Scientist: The target is a pyocin activator PrtN family protein from Psychrobacter, possibly just one domain of it, and the binder is a nanobody.

Target sequence: MTDTNTESILIERYQYNPLIPLKLVADDYLPEIKWETLKERARKQDLPFPVVIGGSKNRSTYHVNVKSLARWIDKVSADADKDHLSMQA

Starting nanobody: QVQLVESGGGLVQVGGSLRLSCVVSGSIFNTATVGWYRQAPGKRREMVADIPRSGSTLYAGSVKGRFTISRDNAKKTSYLQMNNVKPEDTGVYYCRLLYWTAYWGQGTQVTVSS

Predicted starting complex, target first:
Amino acid sequence: MTDTNTESILIERYQYNPLIPLKLVADDYLPEIKWETLKERARKQDLPFPVVIGGSKNRSTYHVNVKSLARWIDKVSADADKDHLSMQA
Amino acid sequence: QVQLVESGGGLVQVGGSLRLSCVVSGSIFNTATVGWYRQAPGKRREMVADIPRSGSTLYAGSVKGRFTISRDNAKKTSYLQMNNVKPEDTGVYYCRLLYWTAYWGQGTQVTVSS
């Protein structure tokens, strides 16, 4: 399930592009991680969101679906909120 | 150990202005993306504004042009300047840090009176 508010906000930030270069996502949300390390983590599916890997021959491309990014942001924020505030209901 | 403390909430008249602050203990502030959220009574908490370390700000459509998010990394503080407030801006405002995981403050109440 996707939070429409977060997805709507993120798609505007990334100029209405549903697939965002991994480097741009990381500059915003996972700074201080070297690009080579980000690529390695992406290939191992060891990032908090799925990465679409494409390209040809010796040139791989790495993109993040804006919907997947929004889901991660909402999930990790909701999980932290539950730990911080025991119950909301 | 990370603690976030929001302040600056209170009563404000429609059309007025208010500045919220979020002071963070810990160096994680310098890498984290700061988000401001609000929760009106009976509604879900929603993102209002977002500012990553790069400073590339982001706003919900309902506050665009009226609210300004900023950060001062030296003071480990984020600000939310609320201008031209409306009754629908009433709620508890929370700051959130995000870097792999998230951290929340306890919130500050903003009440817009007519």

What is the site like?

Colleague: It is mostly helical. Numbering each chain sequentially, without an antibody scheme, the target offers I9, E12 and R13 on one helix, acidic D27 and D28 beside Y29, a loop from L30 to I33, and a helical face running from W72 to D81. All structures and outcomes here come from computation, not experiment.

Scientist: The first round is L58V, in the binder's CDR2, where leucine rests against target I9 and R13. What happens?

Colleague: Predicted binding is greatly improved, making this the running best. Valine keeps both contacts, and binder A102 now meets target V76. The shorter side chain may let the nanobody settle closer.

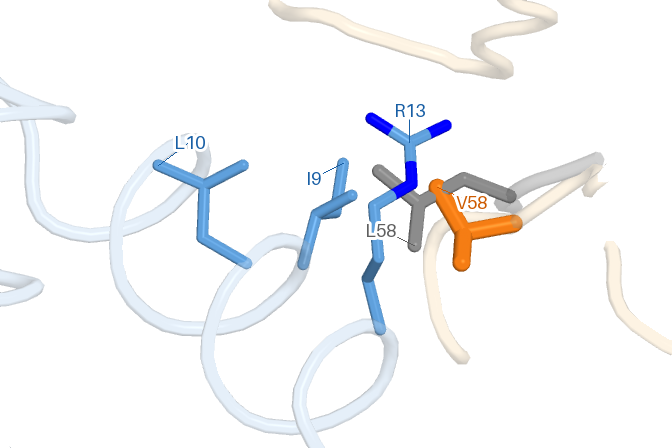
L58V beside target I9, L10 and R13, with the old side chain gray, the new one orange and target residues blue. Only one of the repeated predictions is pictured each time, with dashes for its possible hydrogen bonds; the text follows the consensus of the predictions, so the two can differ.

Scientist: Next come T33F, D50N, R53K and W100Y. Binder T33 hydrogen-bonds to the target's D28 backbone, D50 pairs with target R13, R53 with target E32, and W100 lies against target L30, I33, R41 and P48.

Colleague: The variant is far inferior by the score, with no reliable placement on the target. Neutralizing D50 or shrinking W100 could hurt, but the swaps cannot be separated.

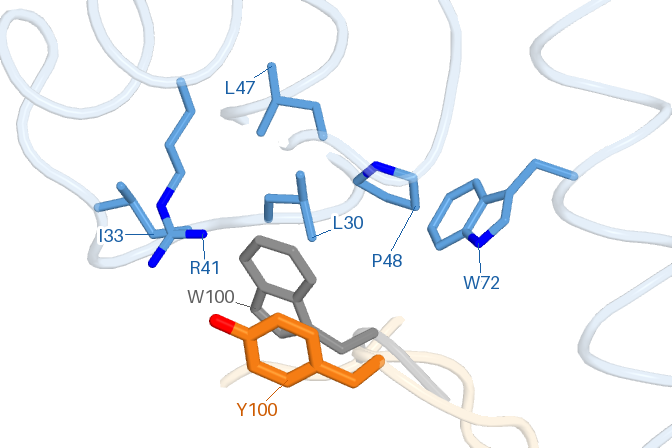
W100Y overlaid on the earlier pose, near target L30, I33, R41 and W72.

Scientist: What about S56G, Y59F, W100I and Y103F? Besides W100's contacts, binder S56 has a backbone hydrogen bond with target R13, while the two tyrosines only graze the target.

Colleague: Together they are predicted to impair binding severely. G56 loses that bond, I100 merely brushes target L30, W72 and V76, and neither phenylalanine adds anything. Isoleucine probably cannot cover the surface the indole ring did, though the others may share the blame.

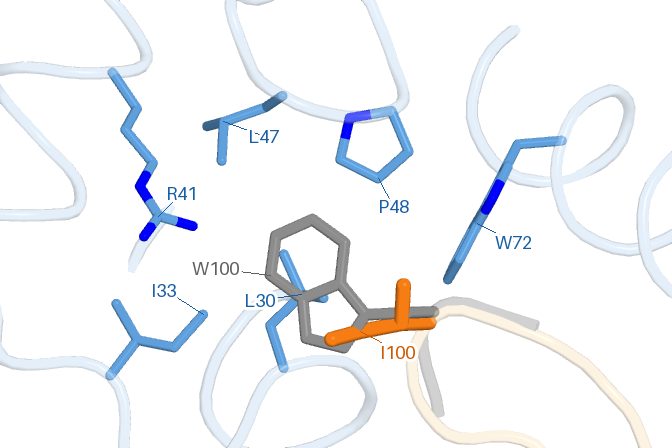
W100I among target L30, I33, R41, L47, P48 and W72.

Scientist: And T31N alone, in CDR1, where the threonine leans on target E32?

Colleague: Predicted binding is reduced. Asparagine keeps the contact and adds a hydrogen bond to E32, and binder E46 reaches target N5, so the contacts do not explain the drop.

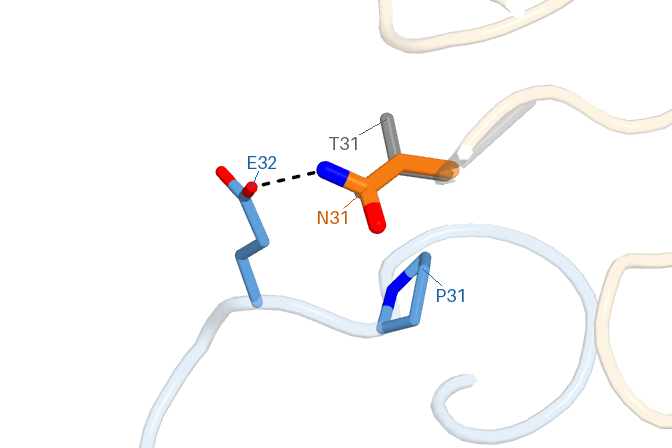
T31N next to target P31 and E32.

Scientist: Now T33A, I51P, S56I and A102T. Binder T33 and S56 bond to target D28 and R13, I51 hardly reaches R13, and A102 sits on target V76.

Colleague: This set is much inferior by the score and yields no dependable complex. Alanine lacks threonine's hydroxyl, and proline could distort the strand leading into CDR2, but both are only suspects.

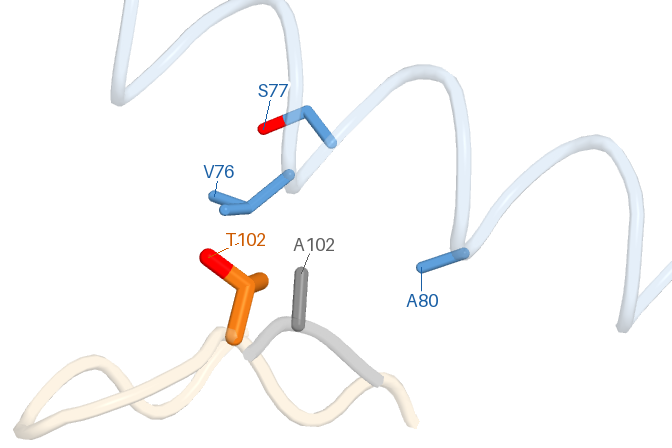
A102T near target V76, S77 and A80.

Scientist: How do D50E, R53K, R96N and T101W fare? Binder D50 and R53 form salt bridges with target R13 and E32. In CDR3, R96 skims target I73 and S77, and T101 skims V76.

Colleague: Predicted binding falls sharply, and the docking is uncertain. The first two swaps preserve charge, though they alter reach. The others remove a charge and add bulk, and any could be responsible.

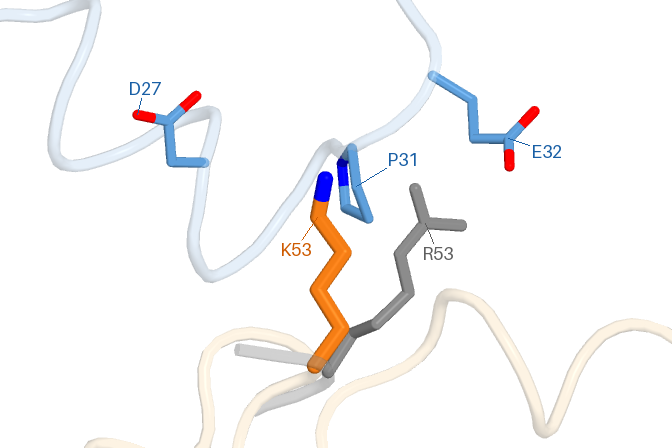
R53K overlaid on the earlier pose, near target D27, P31 and E32.

Scientist: The next round combines T31N, T33N and S56R. The old residues meet target E32, the D28 backbone and Y29, and R13, respectively.

Colleague: Predicted binding is essentially unchanged, so the running best still carries only L58V. R56 gains a salt bridge to target D28, but N33 lacks the bond to D28's backbone, and binder D50 loses its bond to target Y29. Gains and losses may cancel.

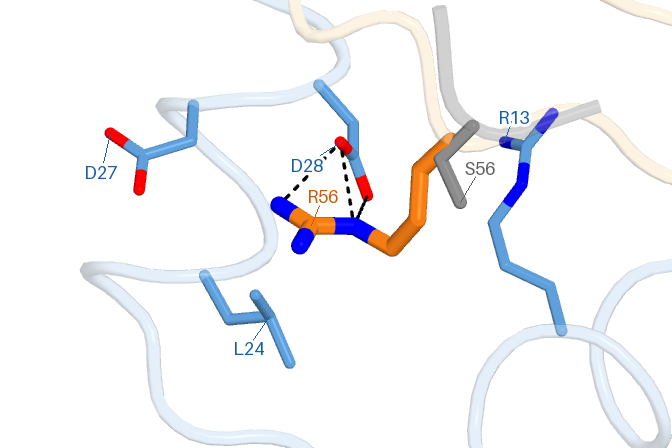
S56R with target R13, L24, D27 and D28.

Scientist: Suppose T31N, T33N and S56R come with R53K. Binder R53 lies along target P31 and E32 and pairs with the glutamate.

Colleague: That is predicted to improve binding, and all four swaps enter the running best. K53 keeps the E32 salt bridge, R56 pairs with target D28, and N33 now bonds to D28's backbone. Only R53K separates this from the previous round, so it earns credit in this background. The slimmer lysine may let its neighbors sit better against the acidic patch.

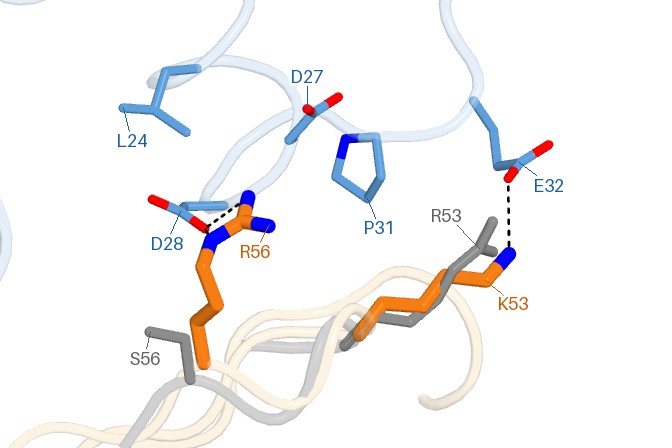
R53K and S56R near target D27, D28, P31 and E32.

Scientist: Then N31T, R56N and Y99S? Binder N31 touches target E32, R56 pairs with D28, and Y99 covers target L30 and P31, hydrogen-bonding to the proline's backbone.

Colleague: The result is inferior by the score. T31 bonds to E32, but S99 makes only glancing contact, N56 cannot form the D28 salt bridge, and binder K53 loses its own to E32. Weaker charge pairing is a plausible cause, though no swap is isolated.

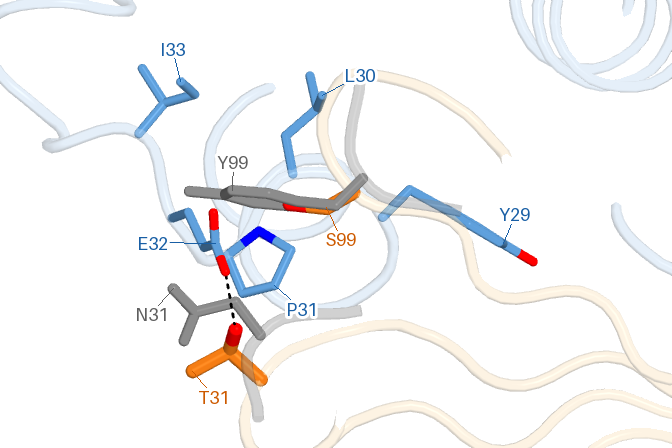
Y99S and N31T along target Y29, L30, P31, E32 and I33.

Scientist: What does L98I do? This CDR3 leucine nestles among target Y29, W72 and I73.

Colleague: It is predicted to impair binding. Isoleucine keeps W72 and I73 but trades Y29 for V76, and binder N33 loses its bond to target D28, despite some new CDR2 contacts. Branching next to the backbone probably suits this hydrophobic patch less well.

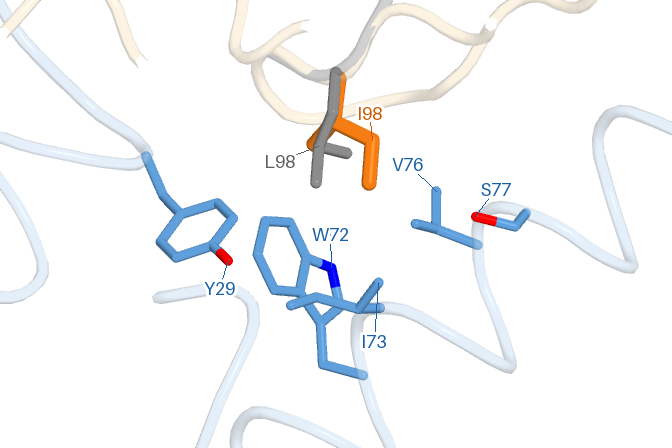
L98I among target Y29, W72, I73, V76 and S77.

Scientist: Consider S54T, L98V and T101Y. L98 sits as before, binder S54 lies at the fringe of target D27 and D28, and T101 at the fringe of V76.

Colleague: Predicted binding is reduced here. T54 gains a hydrogen bond to D28, but V98 holds only target W72, Y101 finds no lasting partner, and N33 again loses its bond. Poorer filling at 98 would fit the isoleucine result.

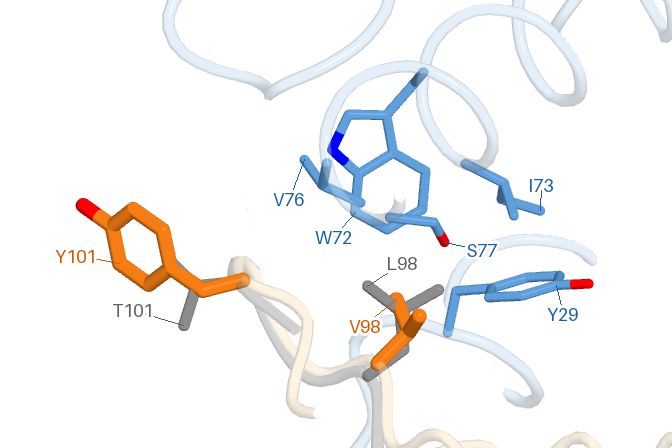
L98V and T101Y near target Y29, W72, I73 and V76.

Scientist: And P52S, Y99S and T101E? Binder P52 rests on target D28, Y99 on L30 and P31, and T101 just reaches V76.

Colleague: This variant is superior by the score and becomes the running best. S52 stays on D28, while S99 and E101 contribute little contact. Binder N31 gains target P31 and a bond to E32's backbone, and D50 settles against target Y29, although K53 loses its salt bridge. The loops may be reseating, with no single swap to credit. Y99S also appeared in an inferior variant, so its company seems to matter.

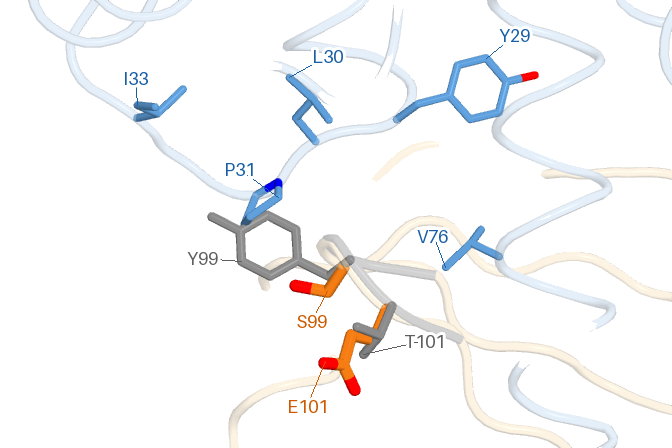
Y99S and T101E near target L30, P31, I33 and V76.

Scientist: Next is W100L alone. The tryptophan now spans target L30, P31, R41, L47 and P48.

Colleague: Predicted binding drops steeply. Leucine gives up those contacts for target I33, and binder N31 and K53 lose hydrogen bonds to the target backbone. Hydrophobicity alone seems insufficient, and the broad indole probably anchors this side, consistent with the earlier tyrosine and isoleucine variants.

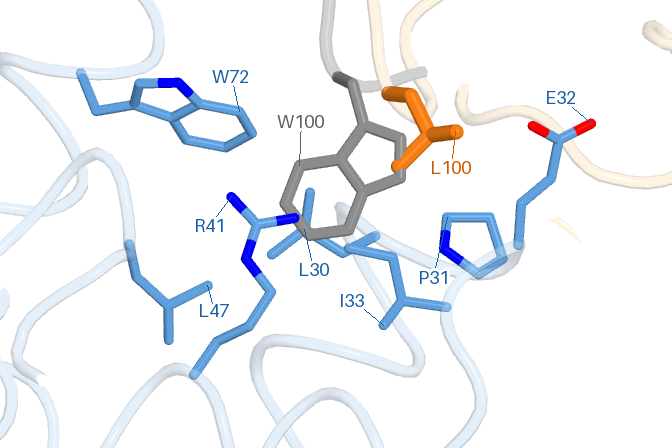
W100L with target L30, P31, I33, R41 and L47.

Scientist: What of N31L, D50Y, V58Y and A102W? Binder N31 meets target P31 and E32, D50 holds R13 and Y29, V58 lies on I9, E12 and R13, and A102 on V76.

Colleague: They are predicted to impair binding greatly, leaving no credible binding mode. Large aromatics may crowd places that held small residues, and the D50 salt bridge is no longer possible.

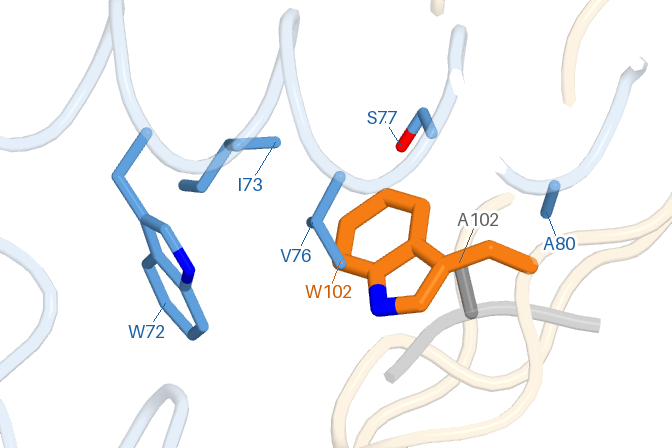
A102W overlaid on the earlier pose, near target W72, I73, V76, S77 and A80.

Scientist: How about R96N by itself? That binder arginine makes only faint contact with target I73 and S77.

Colleague: It is far inferior by the score, with no trustworthy pose. Its contacts do not account for that, so R96 may support CDR3's shape or supply useful charge. This swap could also suffice to explain the earlier setback that included it.

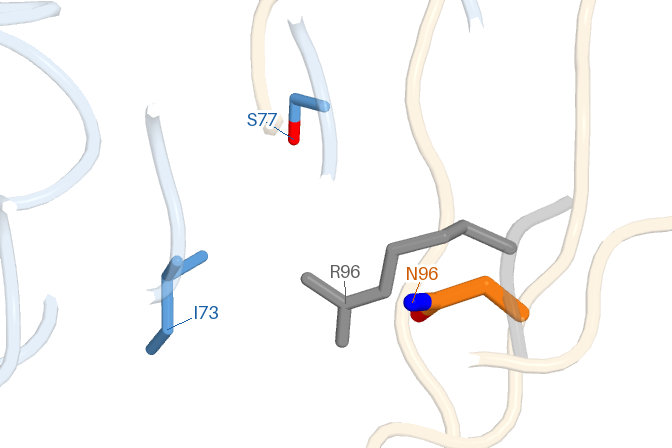
R96N near target I73 and S77.

Scientist: Take S52T, T57S, V58T and Y59E, all in CDR2. Binder S52 touches target D28, V58 covers I9, E12 and R13, and T57 and Y59 graze R13 and E12.

Colleague: Predicted binding is much reduced, and the nanobody shifts. T52 moves to R13, T58 hydrogen-bonds to it, and S57 drifts away, while binder N31 and N33 lose their bonds to the target backbone. A hydroxyl beside I9, or E59's charge near E12, might be unfavorable.

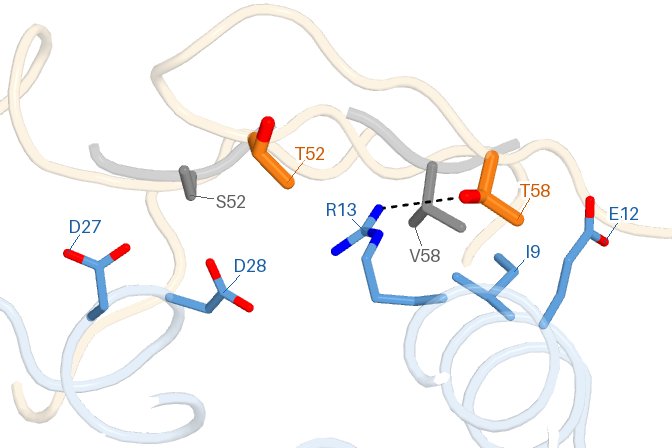
V58T and S52T near target I9, E12, R13, D27 and D28.

Scientist: Then there are N33S, R56I, T57F and V58S. Binder N33 bonds to target D28's backbone, R56 pairs with D28 while close to the like-charged R13, T57 brushes R13, and V58 covers I9.

Colleague: The combination is predicted to impair binding heavily, and no convincing complex emerges. Removing repulsion from R13 also removes the D28 salt bridge, and serine offers I9 little nonpolar surface, though the cause remains unresolved.

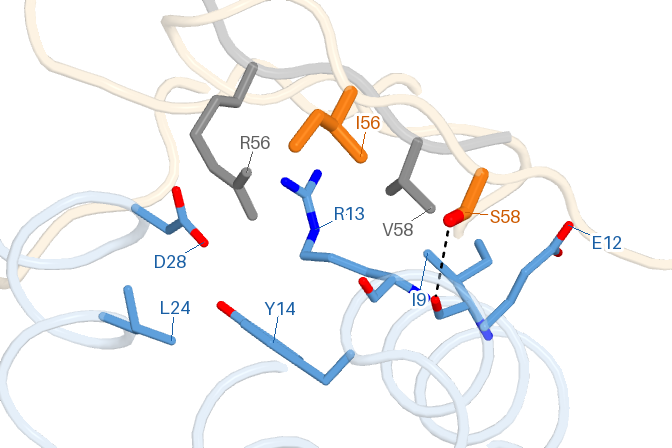
V58S and R56I near target I9, E12, R13 and D28.

Scientist: What does L98I do in the present running best, where the leucine touches target W72 and I73?

Colleague: Predicted binding is greatly reduced, this time without a reliable pose. The same swap costs more here, perhaps because CDR3 relies more on L98 once Y99 is gone.

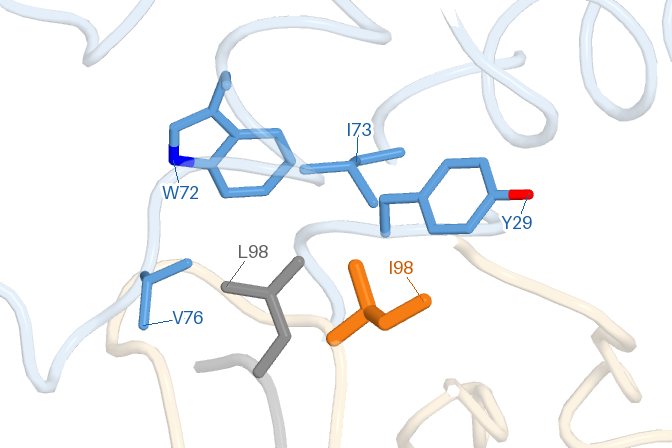
L98I beside target Y29, W72, I73 and V76.

Scientist: And V58L, restoring the original residue where valine contacts target I9, E12 and R13?

Colleague: It is inferior by the score. Leucine keeps I9 and R13 but loses E12. As in the first round, the more compact side chain appears to fit this helix better.

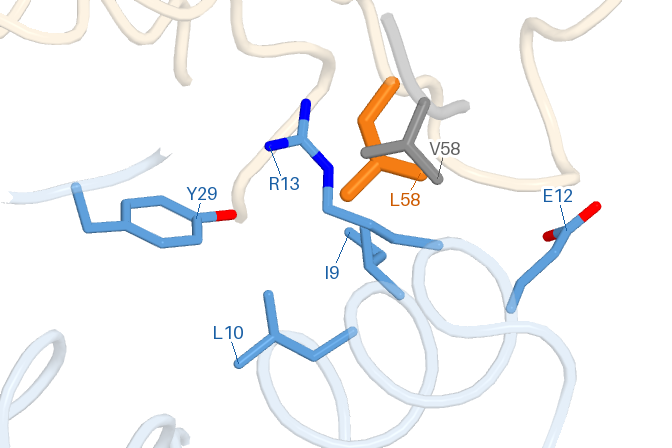
V58L against target I9, L10, E12, R13 and Y29.

Scientist: Which design comes out best overall?

Colleague: The one carrying T31N, T33N, P52S, R53K, S56R, L58V, Y99S and T101E. It is far superior to the start by the score, and its interface is modelled with confidence.

Final nanobody: QVQLVESGGGLVQVGGSLRLSCVVSGSIFNNANVGWYRQAPGKRREMVADISKSGRTVYAGSVKGRFTISRDNAKKTSYLQMNNVKPEDTGVYYCRLLSWEAYWGQGTQVTVSS

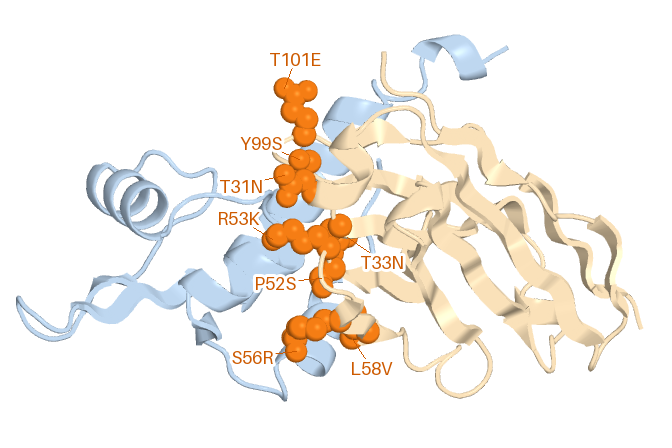
The whole final complex, with the target pale blue, the binder pale orange and side chains that differ from the start as orange spheres.

Scientist: So what does this target want from a binder?

Colleague: The predictions favor tryptophan at binder position 100, across target L30, P31, R41, L47 and P48, leucine at 98 on W72 and I73, and compact valine at 58 on I9, E12 and R13. They also favor keeping R96, despite its slight contact. Single swaps support each of these.

The polar contacts rest mainly on combined swaps. Binder D50 pairs with target R13 and R56 with D28, while N31, N33 and K53 hydrogen-bond to the target backbone between A26 and E32. From the framework, binder R44, R45 and K64 pair with target D3, D81 and E12, and M47 and W104 pack against the helices, though none of these is varied.

The predictions argue against a smaller residue at 100, isoleucine or valine at 98, leucine at 58 and asparagine at 96, and less certainly against replacing D50 or crowding small positions with aromatics. An added hydrogen bond alone is no assurance of better predicted binding.